Substitutions in a minibinder against a DinB-like domain-containing protein

The target is a DinB-like domain-containing protein from Cytophagales.

Target sequence: MRKPFENEFPDGKYFSFYIEKVESQNVIEVLTVQKDVVKNLYKNLSEEQKMYRYAVGKSTPQQILGHLTDTERIFGYRALAIARGEKQSLPSFDENEYMDASDFNEQPFESLLEQYRLVRESSIALFSSFSEEVASRIGIANGNAVSARALVWMIAGHERHHLNILKERYNIA

Starting binder sequence: MKKDLKKIFKEFVYYIAFKLKKKLMKKFGDNDDFGGDPLDDILDQFVEALIKIWNEIFGIDSESKK

All structures and binding effects described here come from computation rather than measurement.

The first mutant changes binder aspartate 40 to serine, which is best thought of as a downgrade to predicted binding. Asp40, in the second helix, forms a salt bridge with target Lys58, whereas the mutant cannot be placed reliably on the target. Losing the charge is a plausible cause, and the starting sequence remains the working design.

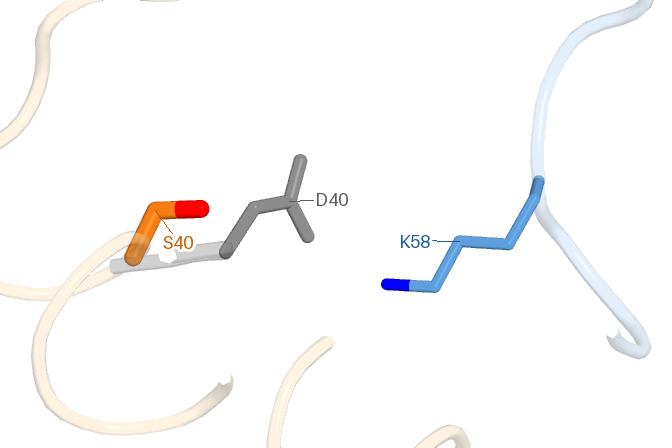
Aspartate 40 to serine near target Lys58, overlaid on the earlier pose, with the old side chain gray, the new one orange and target residues blue. In every panel, a dashed line is a polar contact in that particular model; some don't hold up in repeat predictions, and the text doesn't count them.

If we change glutamate 48 to aspartate in the same helix, we see tighter predicted binding. The shorter side chain keeps the salt bridge with target Arg169 but no longer lies against that residue, which alone does not explain the gain. Elsewhere, binder Phe34 settles against target Tyr18 and Thr71 and makes a backbone hydrogen bond to the tyrosine, so the benefit may be indirect. Asp48 enters the working design.

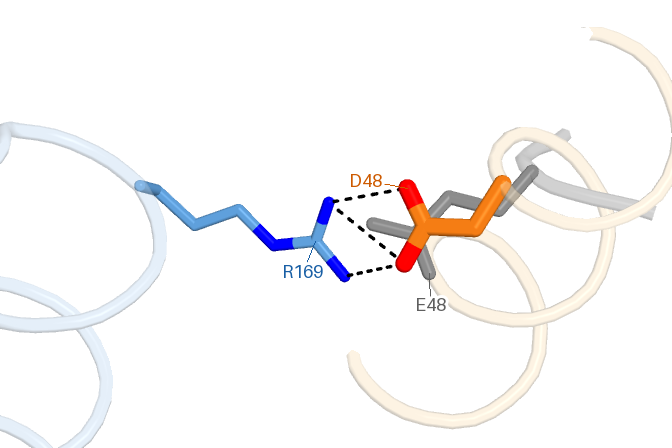
Glutamate 48 to aspartate, with target Arg169.

After changing aspartate 37 to glutamate and proline 38 to leucine, both in the second helix, the computed affinity is higher. Asp37 hydrogen bonds to target Tyr18 in the working design, while the longer Glu37 also bonds to target His67, His158 and His162. Pro38 touches only target Phe17, whereas Leu38 also fits against target Tyr14 and Tyr18. A better-placed carboxylate and a larger nonpolar surface could each help, but this mutant cannot separate them. Both are carried forward.

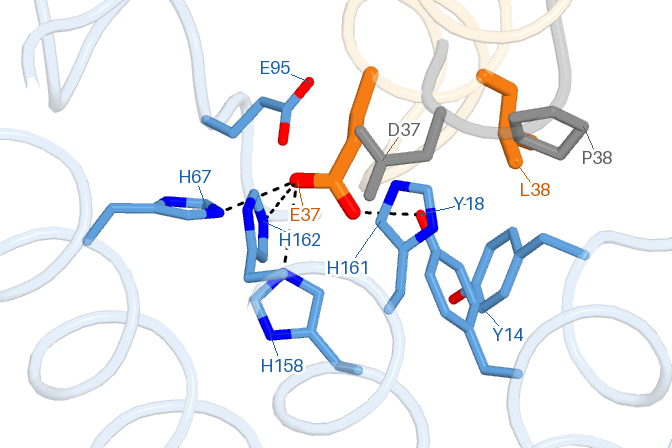
Aspartate 37 to glutamate and proline 38 to leucine, with target Tyr14, Tyr18, His67, Glu95, His158, His161 and His162.

The mutant combining phenylalanine 18 to leucine with aspartate 33 to arginine is predicted to perform worse than the working design. In the first helix, Leu18 keeps the contacts of Phe18 with target Val56 and Gly57. In the binder's loop, Asp33 forms a salt bridge with target Arg78 and hydrogen bonds to target Tyr14 and the backbone of target Phe93. Arg33 loses these and only grazes target Gly12, Lys13 and Tyr14 as the pose shifts. The charge reversal is the likelier cause, although it is not isolated here, and neither substitution is kept.

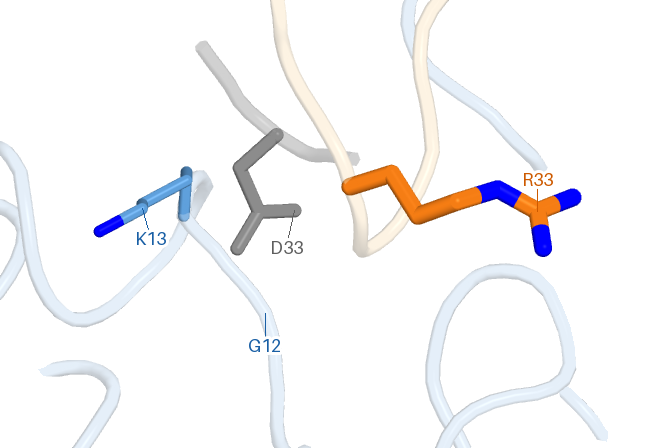
Aspartate 33 to arginine, with target Gly12 and Lys13 and the old binder overlaid on the new pose.

Changing leucine 20 to isoleucine and phenylalanine 28 to tyrosine amounts to a neutral step for modelled binding. Both positions lie in the first helix, and neither has a lasting contact with the target before or after, which probably accounts for the tolerance. The working design stays as it is.

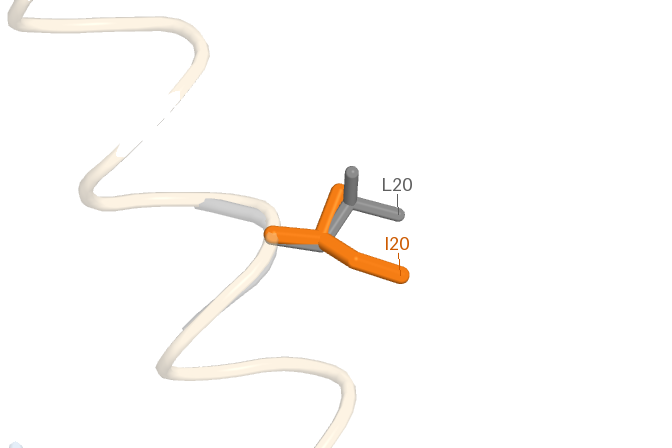
Leucine 20 to isoleucine, with no target residue near enough to show.

If we introduce asparagine 31 to threonine together with glutamate 37 to aspartate, predicted binding becomes much looser. Loop residue Asn31 only brushes target Asn142, and Thr31 gains a backbone hydrogen bond to it. Asp37 still bonds to target His67, His158 and His162, but loses the hydrogen bond to target Tyr18 and the contact with target His161. Binder Leu38 also parts from that tyrosine. The shorter acid may be unable to span the whole site, though the threonine could share the blame. Both are discarded.

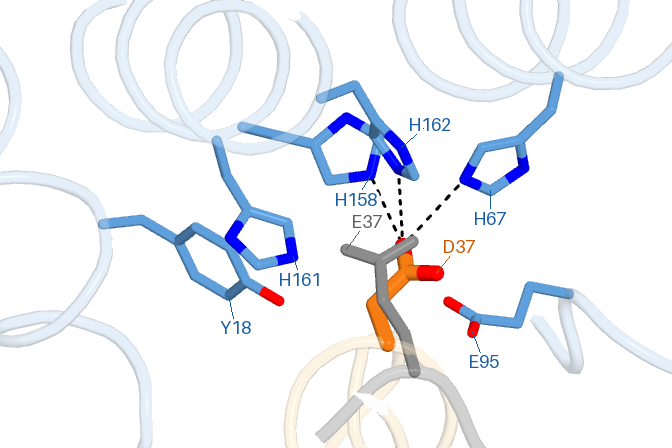
Glutamate 37 to aspartate, with target Tyr18, His67, Glu95, His158, His161 and His162.

With aspartate 33 changed to glutamate and aspartate 41 to tyrosine, the predicted affinity rises. Glu33 keeps the links of the aspartate to target Arg78, Tyr14 and Phe93, and adds a hydrogen bond to target Asn142 and contact with target Ser92. Its neighbor Phe34 gains contact with target Phe93. In the second helix, Tyr41 rests against target Phe17 and His161 as Asp41 does, and an aromatic ring may suit those rings better than a charge. The individual contributions are unresolved, and both substitutions join the working design.

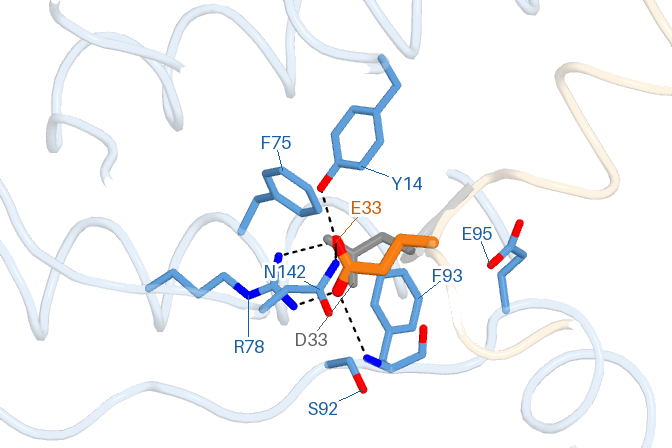
Aspartate 33 to glutamate, with target Tyr14, Phe75, Arg78, Ser92, Phe93, Glu95 and Asn142.

Against the target, the glutamate 33 to arginine mutant is expected to perform far worse than the working design. The salt bridge to target Arg78 and the surrounding hydrogen bonds disappear, and Arg33 finds no stable partner. Binder Asp32 also loses its salt bridge with target Lys13, and binder Phe34 its contact with target Phe93. Repulsion from Arg78 would fit both mutants with arginine here, as well as the salt bridge made by either acid. Glu33 is retained.

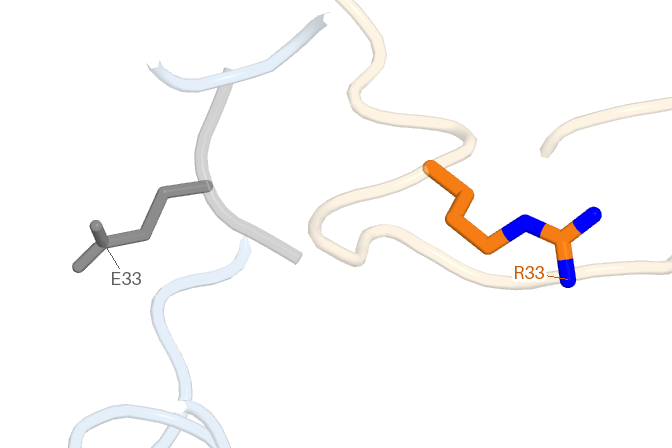
Glutamate 33 to arginine, with the old binder overlaid on the new pose and no target residue within drawing range.

Think of binder tyrosine 14 to aspartate, paired with lysine 23 to alanine, as neutral for predicted binding. In the first helix, binder Tyr14 lies against target Tyr54, Ala55 and Lys58, while Asp14 reaches only Ala55. Position 23 has no persistent target contact in either form. The ring's contacts therefore appear dispensable, unless the alanine offsets their loss. Neither substitution is adopted.

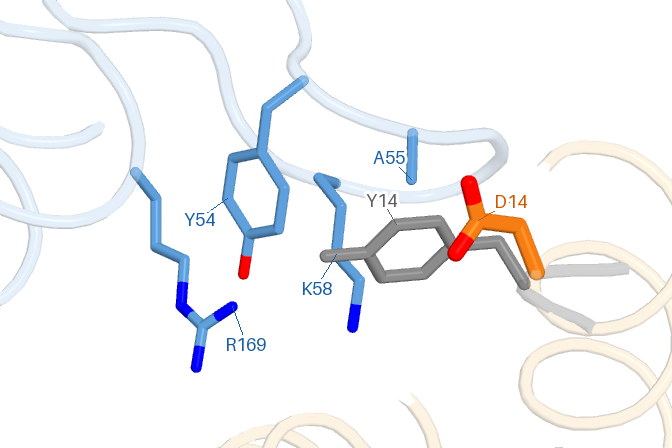
Binder tyrosine 14 to aspartate, with target Tyr54, Ala55, Lys58 and Arg169.

If we change aspartate 44 to tyrosine, we see far looser binding in the prediction. From the second helix, Asp44 forms salt bridges with target Lys58 and Arg169 and a hydrogen bond with target Tyr54. The mutant yields no dependable bound arrangement, so its contacts cannot be assessed. A bulky, uncharged ring is probably a poor replacement for a carboxylate between positive side chains, and Asp44 stays.

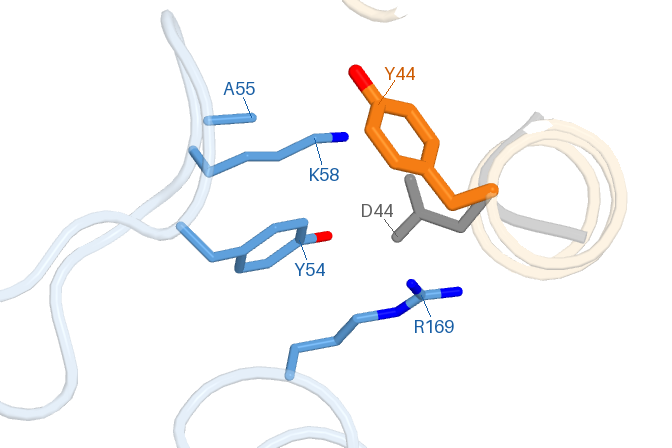
Aspartate 44 to tyrosine, with target Tyr54, Ala55, Lys58 and Arg169.

After phenylalanine 28 to tyrosine and asparagine 31 to glycine, the computed affinity is about the same. Position 28 again stays clear of the target, and Gly31 just skims target Asn142 where Asn31 has no regular contact. Binder Glu33 loses its hydrogen bond to Asn142, while binder Glu37 gains a backbone hydrogen bond to target Glu95, with little apparent net effect. The working design is unchanged.

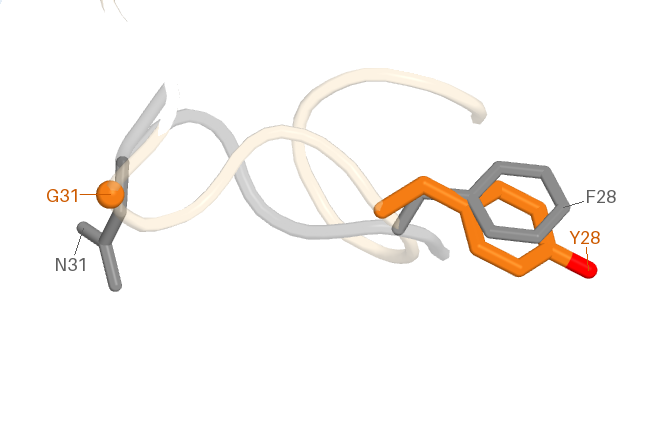
Asparagine 31 to glycine and phenylalanine 28 to tyrosine, with no target residue close enough to appear.

The glutamate 37 to isoleucine mutant is predicted to perform worse against the target than the working design. Ile37 still fits against target His67, Glu95 and His162, but its side chain cannot make the hydrogen bonds that Glu37 forms with target Tyr18, His67, His158 and His162. Filling this polar site with hydrocarbon seems insufficient, so Glu37 is kept.

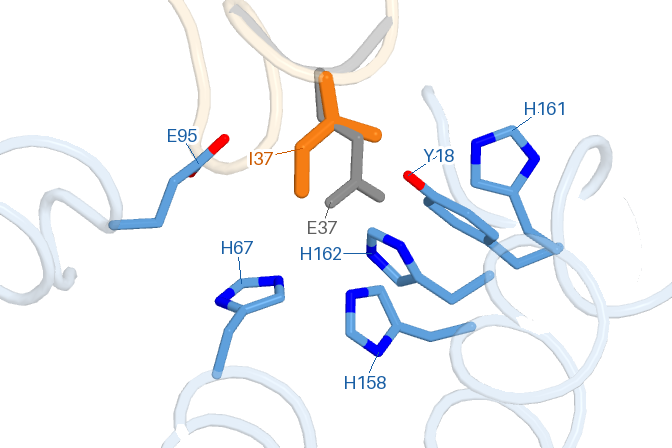
Glutamate 37 to isoleucine, with target Tyr18, His67, Glu95, His158, His161 and His162.

Aspartate 44 to isoleucine can be regarded as a large downgrade to modelled binding. Ile44 touches target Lys58 and Arg169, but the salt bridges and the hydrogen bond to target Tyr54 are gone. Since isoleucine and tyrosine differ in shape yet both fare poorly, the missing carboxylate is the simplest shared explanation. The working design retains Asp44.

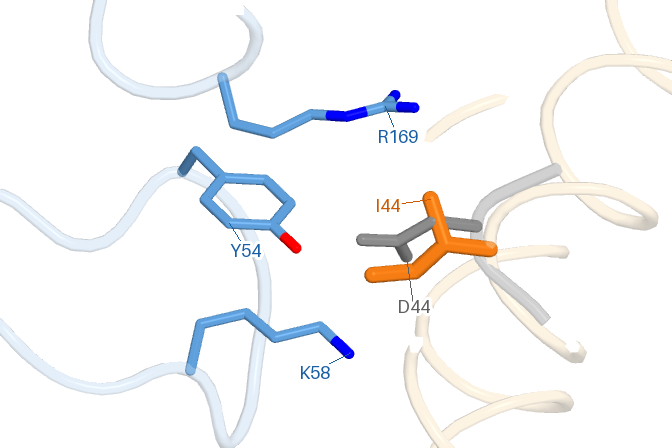
Aspartate 44 to isoleucine, with target Tyr54, Lys58 and Arg169.

If we introduce leucine 38 to glutamate, the predicted result is looser binding. Glu38 stays against target Tyr14 and Tyr18 and hydrogen bonds to the latter, but it loses target Phe17 and brings a negative charge close to target Glu95. Binder Glu33 also gives up its salt bridge with target Arg78, which passes to binder Asp32. This aromatic patch next to an acid appears to prefer a nonpolar partner, and Leu38 remains.

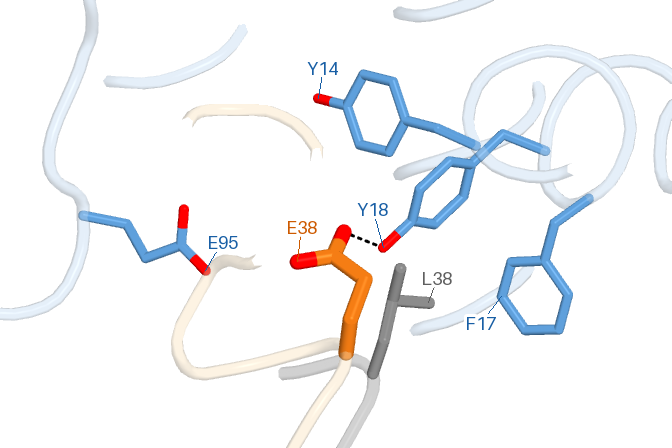
Leucine 38 to glutamate, with target Tyr14, Phe17, Tyr18 and Glu95.

Following methionine 25 to leucine and tryptophan 54 to phenylalanine, the expected affinity is essentially unchanged. Position 25, in the first helix, makes only glancing contact with target Asn96 in either form, and binder position 54, in the second helix, makes no sustained contact. These conservative substitutions give the interface little to respond to and are not carried forward.

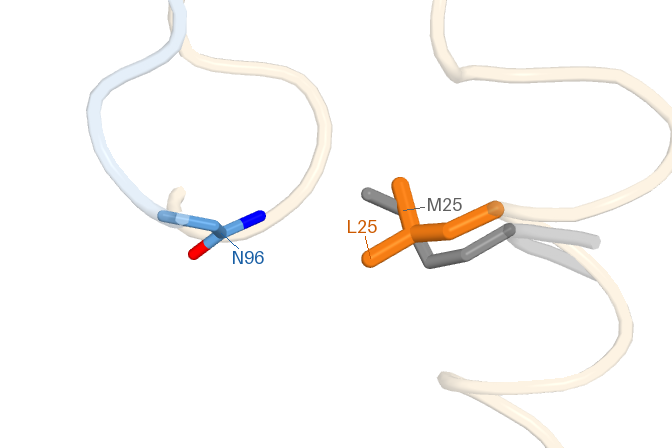
Methionine 25 to leucine, with target Asn96.

The mutant carrying asparagine 31 to glycine alone performs on par with the working design in the prediction. Neither residue engages the target consistently, and the backbone hydrogen bond from binder Glu37 to target Glu95 reappears without evident benefit. The side chain at this loop position seems unnecessary, but the working design keeps Asn31.

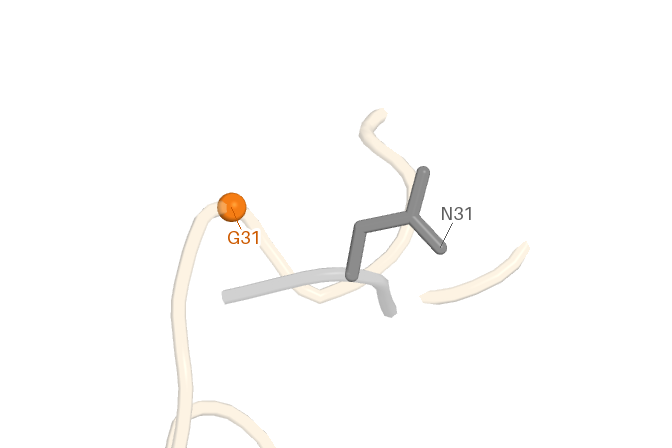
Asparagine 31 to glycine, with the old binder overlaid on the new pose and no target residue near enough to draw.

Aspartate 30 to lysine is best read as neutral for computed binding. Neither side chain holds a contact with the target from this loop position, which may be why the charge reversal is tolerated. Binder Asp32 loses its salt bridge with target Lys13, and binder Glu33 its hydrogen bond to target Asn142, suggesting that these links are secondary. The substitution is not kept.

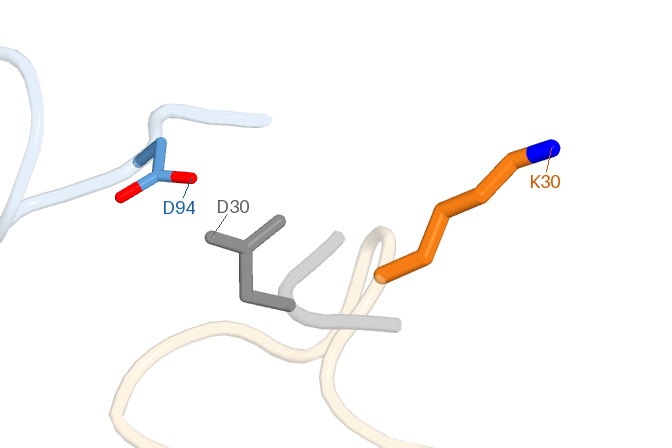
Aspartate 30 to lysine, with target Asp94.

The best design overall carries aspartate 33 to glutamate, aspartate 37 to glutamate, proline 38 to leucine, aspartate 41 to tyrosine and glutamate 48 to aspartate. It is predicted to bind far better than the starting design, and its interface is modelled with confidence.

Final binder sequence: MKKDLKKIFKEFVYYIAFKLKKKLMKKFGDNDEFGGELLDYILDQFVDALIKIWNEIFGIDSESKK

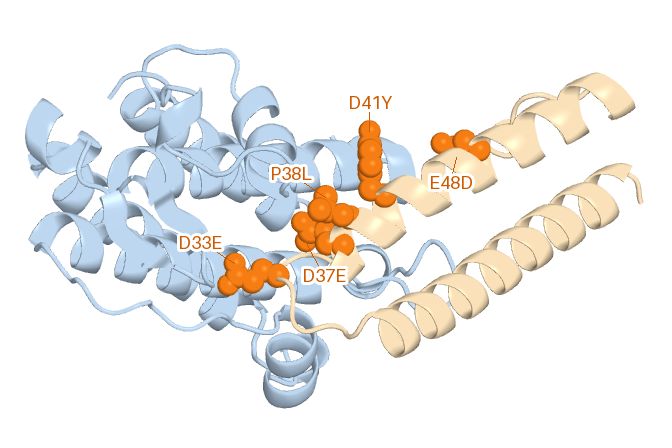
The final complex, with the target pale blue, the binder pale orange and side chains that differ from the start as orange spheres.

The predictions favor a binder whose loop and second helix present acids to the target's basic and polar sites. Binder Glu33 pairs with target Arg78, and binder Glu37 spans target Tyr18, His67, His158 and His162. Binder Asp40, Asp44 and Asp48 form an acidic face against target Lys58 and Arg169, with Asp44 especially sensitive to replacement. Among these acids, the favored design places nonpolar and aromatic side chains against the target's rings: Leu38 on target Tyr14, Phe17 and Tyr18, Tyr41 on target Phe17 and His161, and Phe34, which is never varied, on a patch including target Tyr18, Phe75 and Phe93.

Binder positions 14, 20, 23, 25, 28, 30 and 54 tolerate the substitutions tried, and position 31 accepts glycine. The predictions argue against a positive charge at binder position 33, an uncharged side chain at 37, 40 or 44, an acid at 38 and, less certainly, a shorter acid at 37.